User: The target is a HicB family protein from Pseudomonadota: MSDFLKYKGYLGSVEYSADDNCLFGKVMFIKSLLMYEGETLQELEEMFHETIDEYLADCEAEGIKPNVPCSGVLNLRLGHSRHLAVAEQANKLGVSINELICSAIDTRLNLCPPNGL
The starting design is a 93-residue minibinder: DELVEEFLAILAIIQRKIEELRRVYRRARRGGREGEEEVEREIARIEDELIYLFRAARRVLRKIEKRRGEEGAARYIARFRRAYRQVRQVPGQ

In silico complex, binder last:
Amino acid sequence: MSDFLKYKGYLGSVEYSADDNCLFGKVMFIKSLLMYEGETLQELEEMFHETIDEYLADCEAEGIKPNVPCSGVLNLRLGHSRHLAVAEQANKLGVSINELICSAIDTRLNLCPPNGL
Amino acid sequence: DELVEEFLAILAIIQRKIEELRRVYRRARRGGREGEEEVEREIARIEDELIYLFRAARRVLRKIEKRRGEEGAARYIARFRRAYRQVRQVPGQ
């Protein structure tokens, strides 16, 4: 399991290039290619911060809302059988399909459930 | 200059890959959700290639800067940064 670099709400990968004997990576989970590299982990993290700061500054200058990772909304292709099962169970429990899925995710990921689910 | 020729050759390849990436994003917008997984894989493949190319270009650029100093490399540094901004902006085009 790889740990991500973290800065201003962004996550960055850490990868090693044996050919170049250096570290490199990209910002994860956004629809924009933001990349960085460095010879040490310290330099890599500095370059990660710099590429994000430059991206945000460019967005502000152009009046564009920057892409952020994981907006909290995603489209799922459940398939017919899972969709029926979730709808039936949500109805039995008296909750929305969204609430049921979020509760299942919290359980699977061992997250602290919000407000009684 | 041998280093400059190498750098410019890599930049030319980068520009072609950037245009290829633009075409994939344009196709994805026209196609709606059809083939969404295929488009995502194609984008990932092109981005991996671009990462490799930008790192190769940066290594050559560092050699140019070492040989000519920051002032002597300034226009190539500017071209490198412009290409990087272009690729970063592709999803919004």
């Amino acid at each position: 399991m790889s740990d991500f670099l973290k800065y201003k709400g962004y996550l960055g990968s850490v990868e090693y290039s044996a050919d170049d004997n250096c570290l490199f990576g990209k910002v994860m989970f956004i629809k924009s290619l933001l990349m960085y590299e460095g010879e040490t982990l310290q330099e890599l993290e500095e370059m990660f911060h710099e590429t994000i700061d430059e991206y945000l500054a460019d967005c502000e200058a152009e009046g564009i809302k920057p892409n952020v990772p994981c907006s909290g909304v995603l489209n799922l292709r459940l398939g017919h059988s899972r969709h029926l099962a979730v709808a039936e169970q949500a109805n039995k429990l008296g909750v929305s399909i969204n609430e049921l899925i979020c509760s299942a995710i919290d359980t699977r990921l061992n997250l602290c459930p919000p407000n009684g689910l | 200059d041998e280093l400059v020729e190498e750098f410019l050759a890599i930049l030319a390849i980068i520009q072609r890959k950037i245009e290829e990436l633009r075409r994939v994003y344009r196709r994805a917008r026209r196609g709606g959700r059809e083939g969404e997984e295929e488009v995502e894989r194609e984008i990932a493949r092109i981005e991996d290639e671009l990462i490799y190319l930008f790192r190769a270009a940066r290594r050559v650029l560092r050699k140019i800067e070492k040989r000519r100093g920051e002032e002597g490399a300034a226009r190539y540094i500017a071209r490198f940064r412009r290409a990087y901004r272009q690729v970063r902006q592709v999803p919004g085009q």
How does it sit?

Model: Binder helix 2 lies across the target's strands and loops, with I51 and F54 on a hydrophobic patch around target F24, L33 and M35, and arginines facing target D20 and E37. Helix 3 reaches the target's acidic helical face. Nothing here has been made or tested; all structures and outcomes are computed.

User: How would R33E in a loop, with R55F and R62T in helix 2, change the interaction?

Model: It is predicted to weaken it. F55 touches target C22, F24 and E37 but cannot keep arginine's hydrogen bond to S17 or salt bridges to D20 and E37. T62 also loses target E37, while position 33 hardly touches the target to begin with. Lost charge pairing is the likely cost.

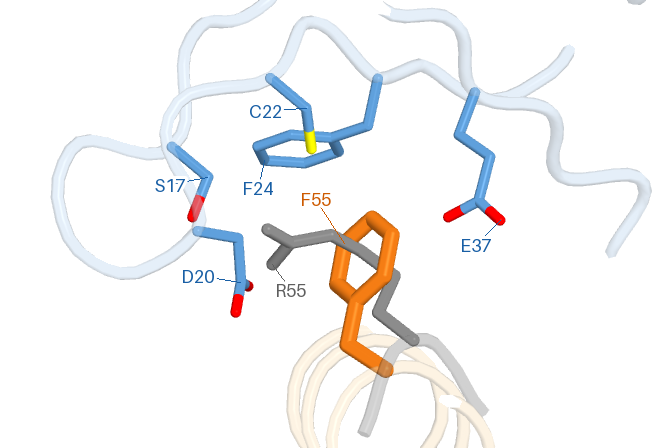
R55F near target S17, D20, F24 and E37, with the old side chain gray, the new one orange and target residues blue. The close-ups each come from a single predicted structure, whose polar contacts are dashed; only those that persist from model to model count as bonds in the text.

User: Is the mutant with R55L, plus R85E in helix 3, worth pursuing?

Model: No, it is expected to bind worse. L55 keeps contact with target F24 and E37 but forms no polar bonds. E85 replaces an arginine that grazes target D58, so both replacements remove positive charge near acids.

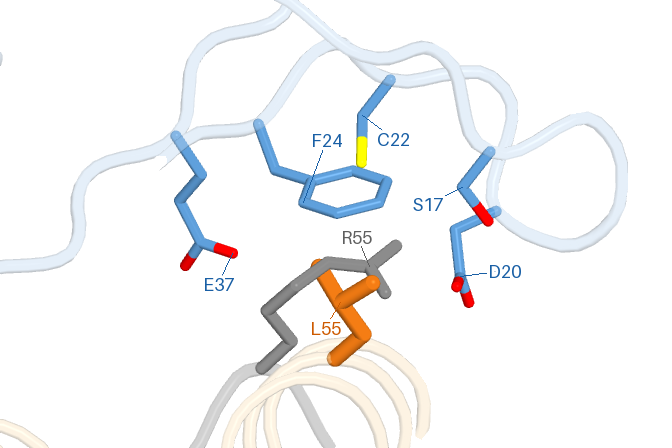
R55L beside target S17, D20, F24 and E37.

User: If we swap in R55K, with R88L and Q89K in helix 3, does the binder hold on differently?

Model: Yes, its predicted hold is far weaker. No reliable pose emerges, so the new contacts are unknown. At stake are R55's polar network, R88's salt bridge to target D58 and Q89's hydrogen bond to target E62.

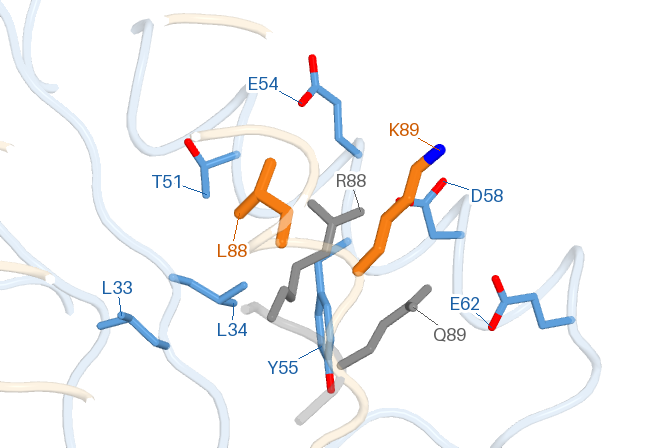
R88L and Q89K near target L34, Y55, D58 and E62.

User: What would I51W and R55H in helix 2, with Y84L in helix 3, do to the interaction?

Model: They should weaken it greatly. Bulky W51 spreads toward target E15 and G25 and leaves L33, while H55 retains only target F24. L84 still touches target M35 but loses tyrosine's hydrogen bonds to that residue's backbone and to T51. Any of these could contribute.

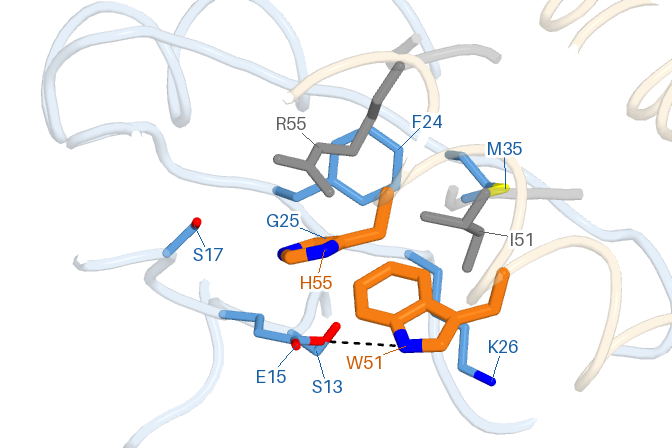
I51W and R55H among target E15, S17, F24, K26 and M35.

User: Is F54V, R58I and R62L, all in helix 2, a promising combination?

Model: No, predicted binding is much worse, with no trustworthy pose. The mutant shrinks the side chain covering target M35 and removes arginines paired with target E37, plausibly undermining both hydrophobic and charged contacts.

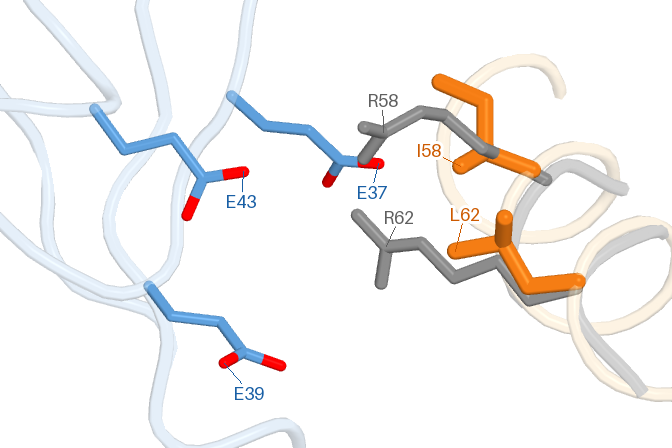
R58I and R62L, laid onto the earlier design's pose, near target E37, E39 and E43.

User: With A56Q in helix 2 and R88W in helix 3, does the grip change?

Model: Yes, the modelled grip improves, and this mutant becomes the incumbent. Q56 hydrogen-bonds to target D20, where alanine makes no lasting contact. W88 gives up the salt bridge but keeps the backbone hydrogen bond to target S32 and lies against L34, E54, Y55 and D58. The added bond and broad ring may both help, even as R55 loses some contacts.

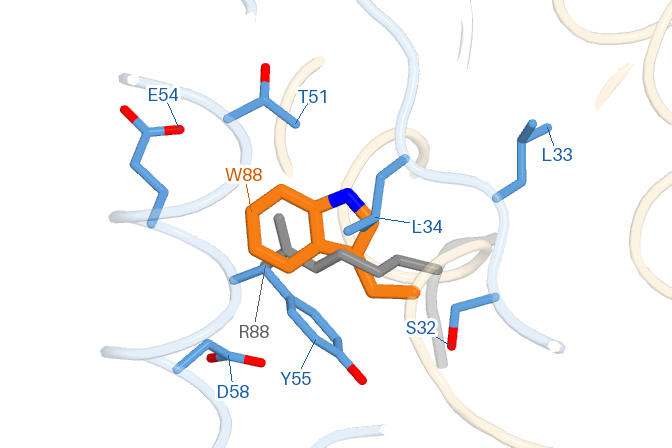
R88W among target S32, L34, E54, Y55 and D58.

User: How would I51L and F54I in helix 2 affect binding?

Model: They are predicted to weaken it severely. The incumbent's I51 and F54 cover the patch around target M35, whereas the mutant has no dependable pose. Both replacements stay hydrophobic, which suggests shape matters here.

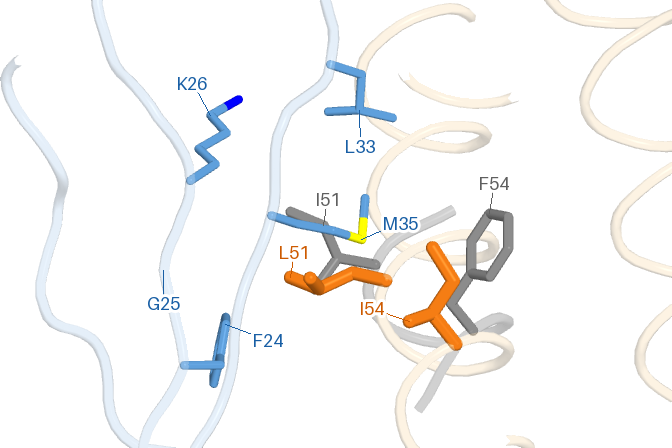
I51L and F54I beside target F24, K26, L33 and M35.

User: Is it worth pursuing R58F in helix 2, Y84Q in helix 3 and G92V in the tail?

Model: Yes, this mutant is expected to bind better and takes over as the incumbent. F58 trades a salt bridge with target E37 for a seat against C22, E37, G38 and E39. Q84 leaves target M35 and hydrogen-bonds to E37, perhaps compensating, and V92 reaches target I64, which glycine does not. The pose also shifts, so no replacement earns sole credit.

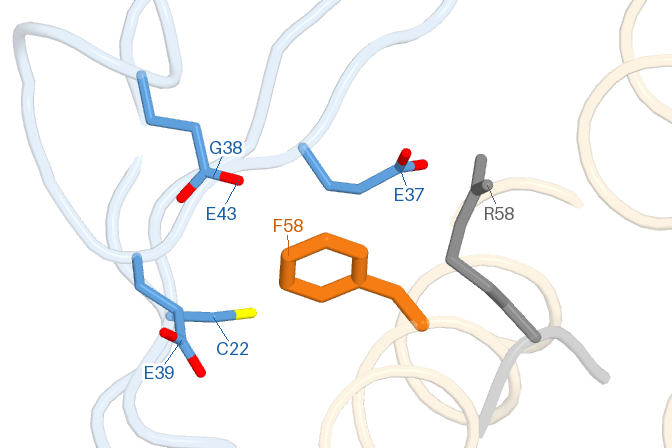
R58F against target C22, E37, G38 and E39.

User: If we swap in F54Y and R59N along helix 2, is the hold any different?

Model: Not really; the prediction is about the same, and the incumbent stays. Y54 rests on target M35 as phenylalanine does, and N59 replaces a salt bridge to target D20 with a hydrogen bond. Each seems to preserve the old role.

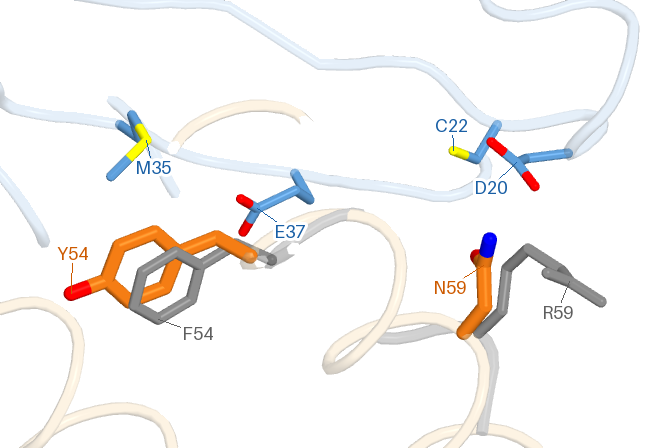
R59N and F54Y near target D20 and M35.

User: How would I51A in helix 2, R85Q in helix 3 and P91V in the tail alter the interaction?

Model: They would weaken it sharply, by prediction. A51 loses target F24 and L33 and only brushes M35, probably leaving the patch underfilled. Q85 exchanges a salt bridge with target D58 for a hydrogen bond to E54. V91 keeps proline's contacts with target K31 and S32.

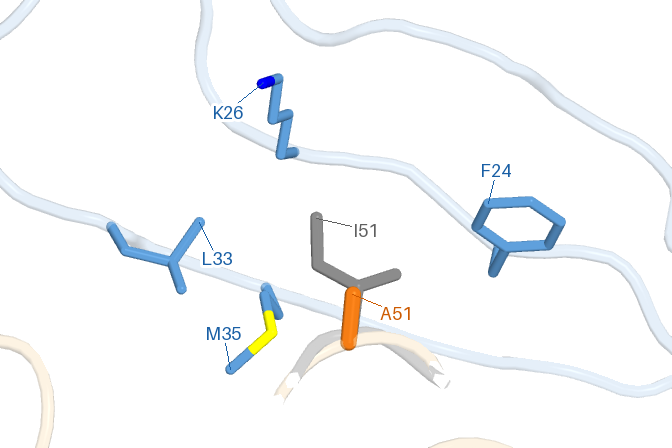
I51A beside target F24, L33 and M35.

User: Does the mutant with Q56M in helix 2 and V87E in helix 3 merit pursuing?

Model: No, it is computed to bind far worse. M56 loses the hydrogen bond to target D20, E87 loses valine's contacts with target L33 and M35, and the pose moves. A carboxylate likely suits that greasy surface poorly.

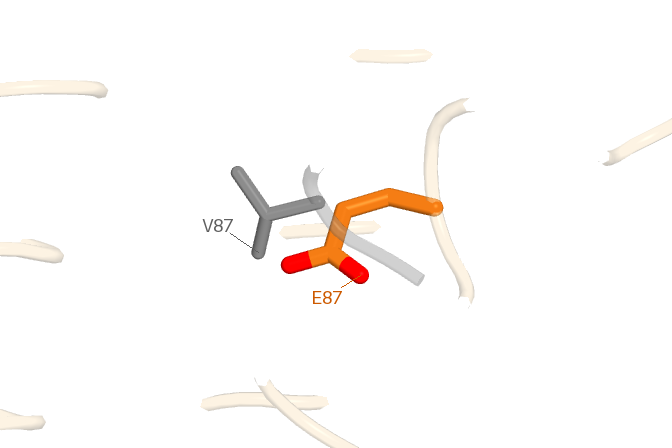
V87E, with the old binder laid onto the new pose and no target residue close enough to draw.

User: Does the binder hold differently with F58M in helix 2 and P91Y in the tail?

Model: Yes, it loses much of its predicted hold. M58 touches only target E37, abandoning C22, G38 and E39, while Y91 still meets target K31 and S32. Methionine may offer neither the ring's coverage nor arginine's charge, though losing proline's rigidity could also matter.

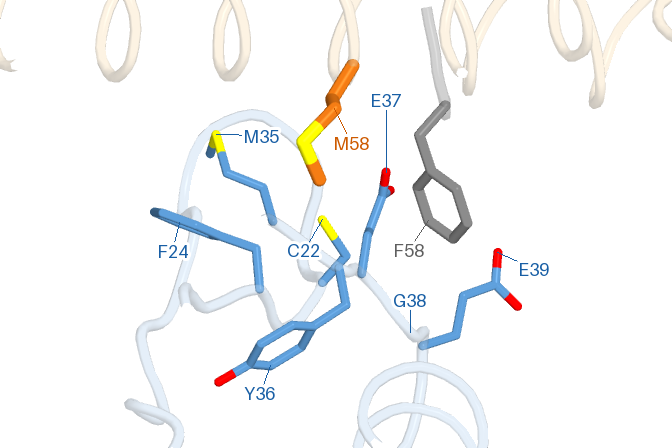
F58M near target C22, E37, G38 and E39.

User: What do Y52W and F54Y in helix 2 do to the interaction?

Model: They are expected to weaken it greatly. W52 loses tyrosine's glancing contact with target D20, Y54 touches target L33 as well as M35, and the pose shifts. Since F54Y is tolerated alongside R59N, suspicion falls on W52 or the pairing, but the contacts don't show why.

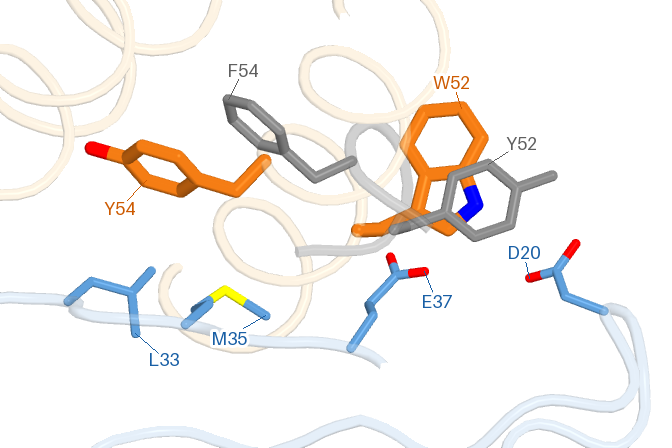
F54Y and Y52W near target D20, L33 and M35.

User: Is F58R and R62K in helix 2, with P91A in the tail, worth pursuing?

Model: Not for binding; it is predicted to be about unchanged, so the incumbent stands. K62 loses arginine's salt bridges to target E39 and E43, and A91 keeps target K31 but not S32. R58 gives up the ring's packing but pairs with target E37 again, which, with new salt bridges elsewhere in a shifted pose, may offset the losses.

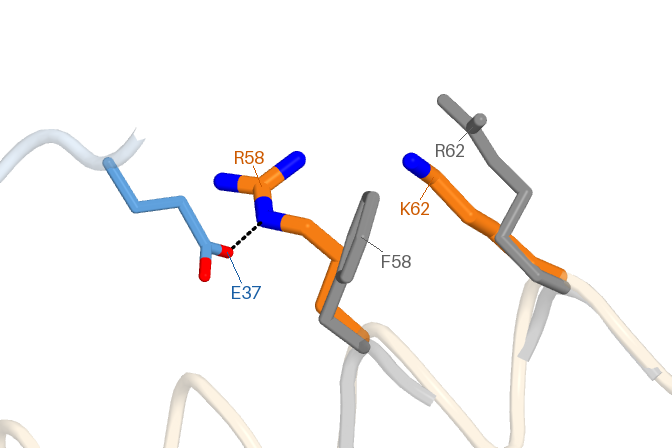
F58R and R62K near target E37, with the old binder laid onto the new pose.

User: If we swap in Q56R in helix 2 and R81K in helix 3, does the hold change?

Model: Yes, the modelled hold weakens. R56 loses glutamine's bond to target D20 despite its complementary charge. K81 keeps the salt bridge to target E54 but drops the hydrogen bond to T51. Charge alone appears insufficient.

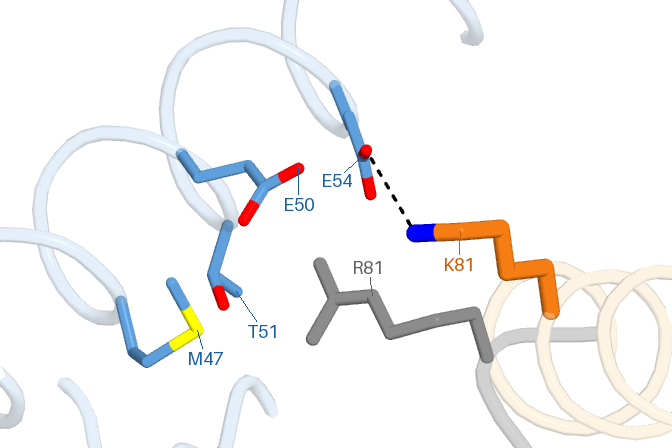
R81K beside target M47, T51 and E54.

User: How would I14A in helix 1 and E47Q in helix 2 change the interaction?

Model: They are predicted to strengthen it, making this mutant the incumbent. Position 14 has no stable target contact either way, and Q47 leans on target L33 as glutamate does. Elsewhere, L50 regains target L33 and Q89 meets target I64, while V87 leaves target M35 and K66 leaves target E39. Removing an acid beside the hydrophobic patch may help, but the contacts give no clear explanation.

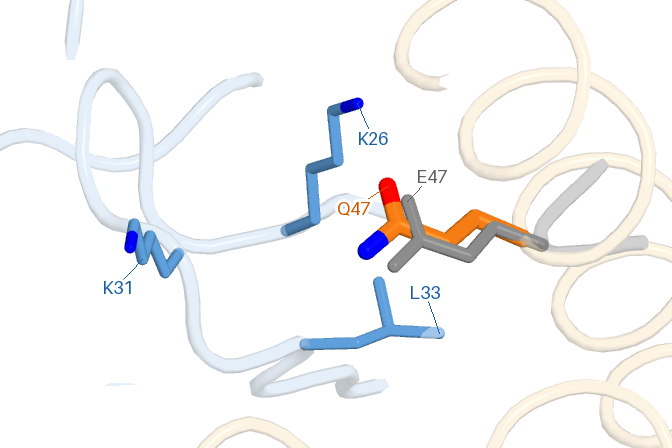
E47Q near target K26, K31 and L33.

User: Which design comes out best overall?

Model: That last mutant, carrying I14A, E47Q, A56Q, R58F, Y84Q, R88W and G92V, has a confidently modelled interface and far better predicted binding than the start: DELVEEFLAILAIAQRKIEELRRVYRRARRGGREGEEEVEREIARIQDELIYLFRQAFRVLRKIEKRRGEEGAARYIARFRRAQRQVWQVPVQ

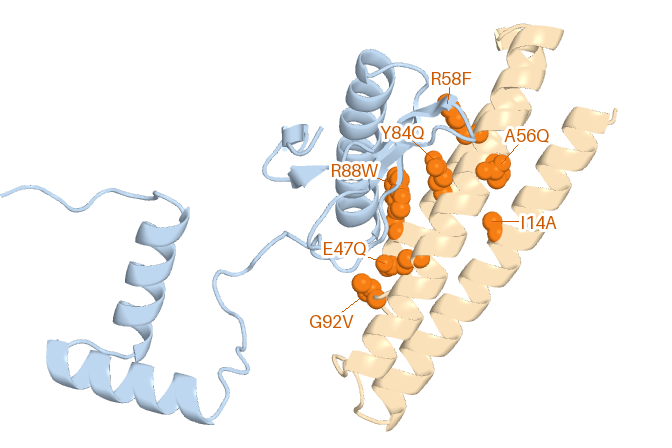
The final complex, with the target pale blue, the binder pale orange and side chains differing from the start as orange spheres.

User: So what does this target want from a binder?

Model: The predictions favor a closely fitted hydrophobic center over target F24, L33 and M35: isoleucine at binder position 51 and an aromatic ring at 54, flanked by L50 and V87. They also favor binder W88 against target L34 and Y55, V92 against target I64, and phenylalanine at 58 over target C22 and G38, though arginine at 58 remains plausible.

Around that center, they favor polar partners for the target's acids: binder R55, Q56 and R59 at D20, Q84 at E37, R62 at E39 and E43, R81 at E54 and R85 at D58. Positions 59 and 62 seem to allow some substitution.

They argue against replacing binder R55 or I51, small aliphatic side chains at 54, tryptophan at 52, methionine at 58, an acid at 87 and losing Q56's hydrogen bond. Because every mutant combines replacements, these preferences are inferences from combinations.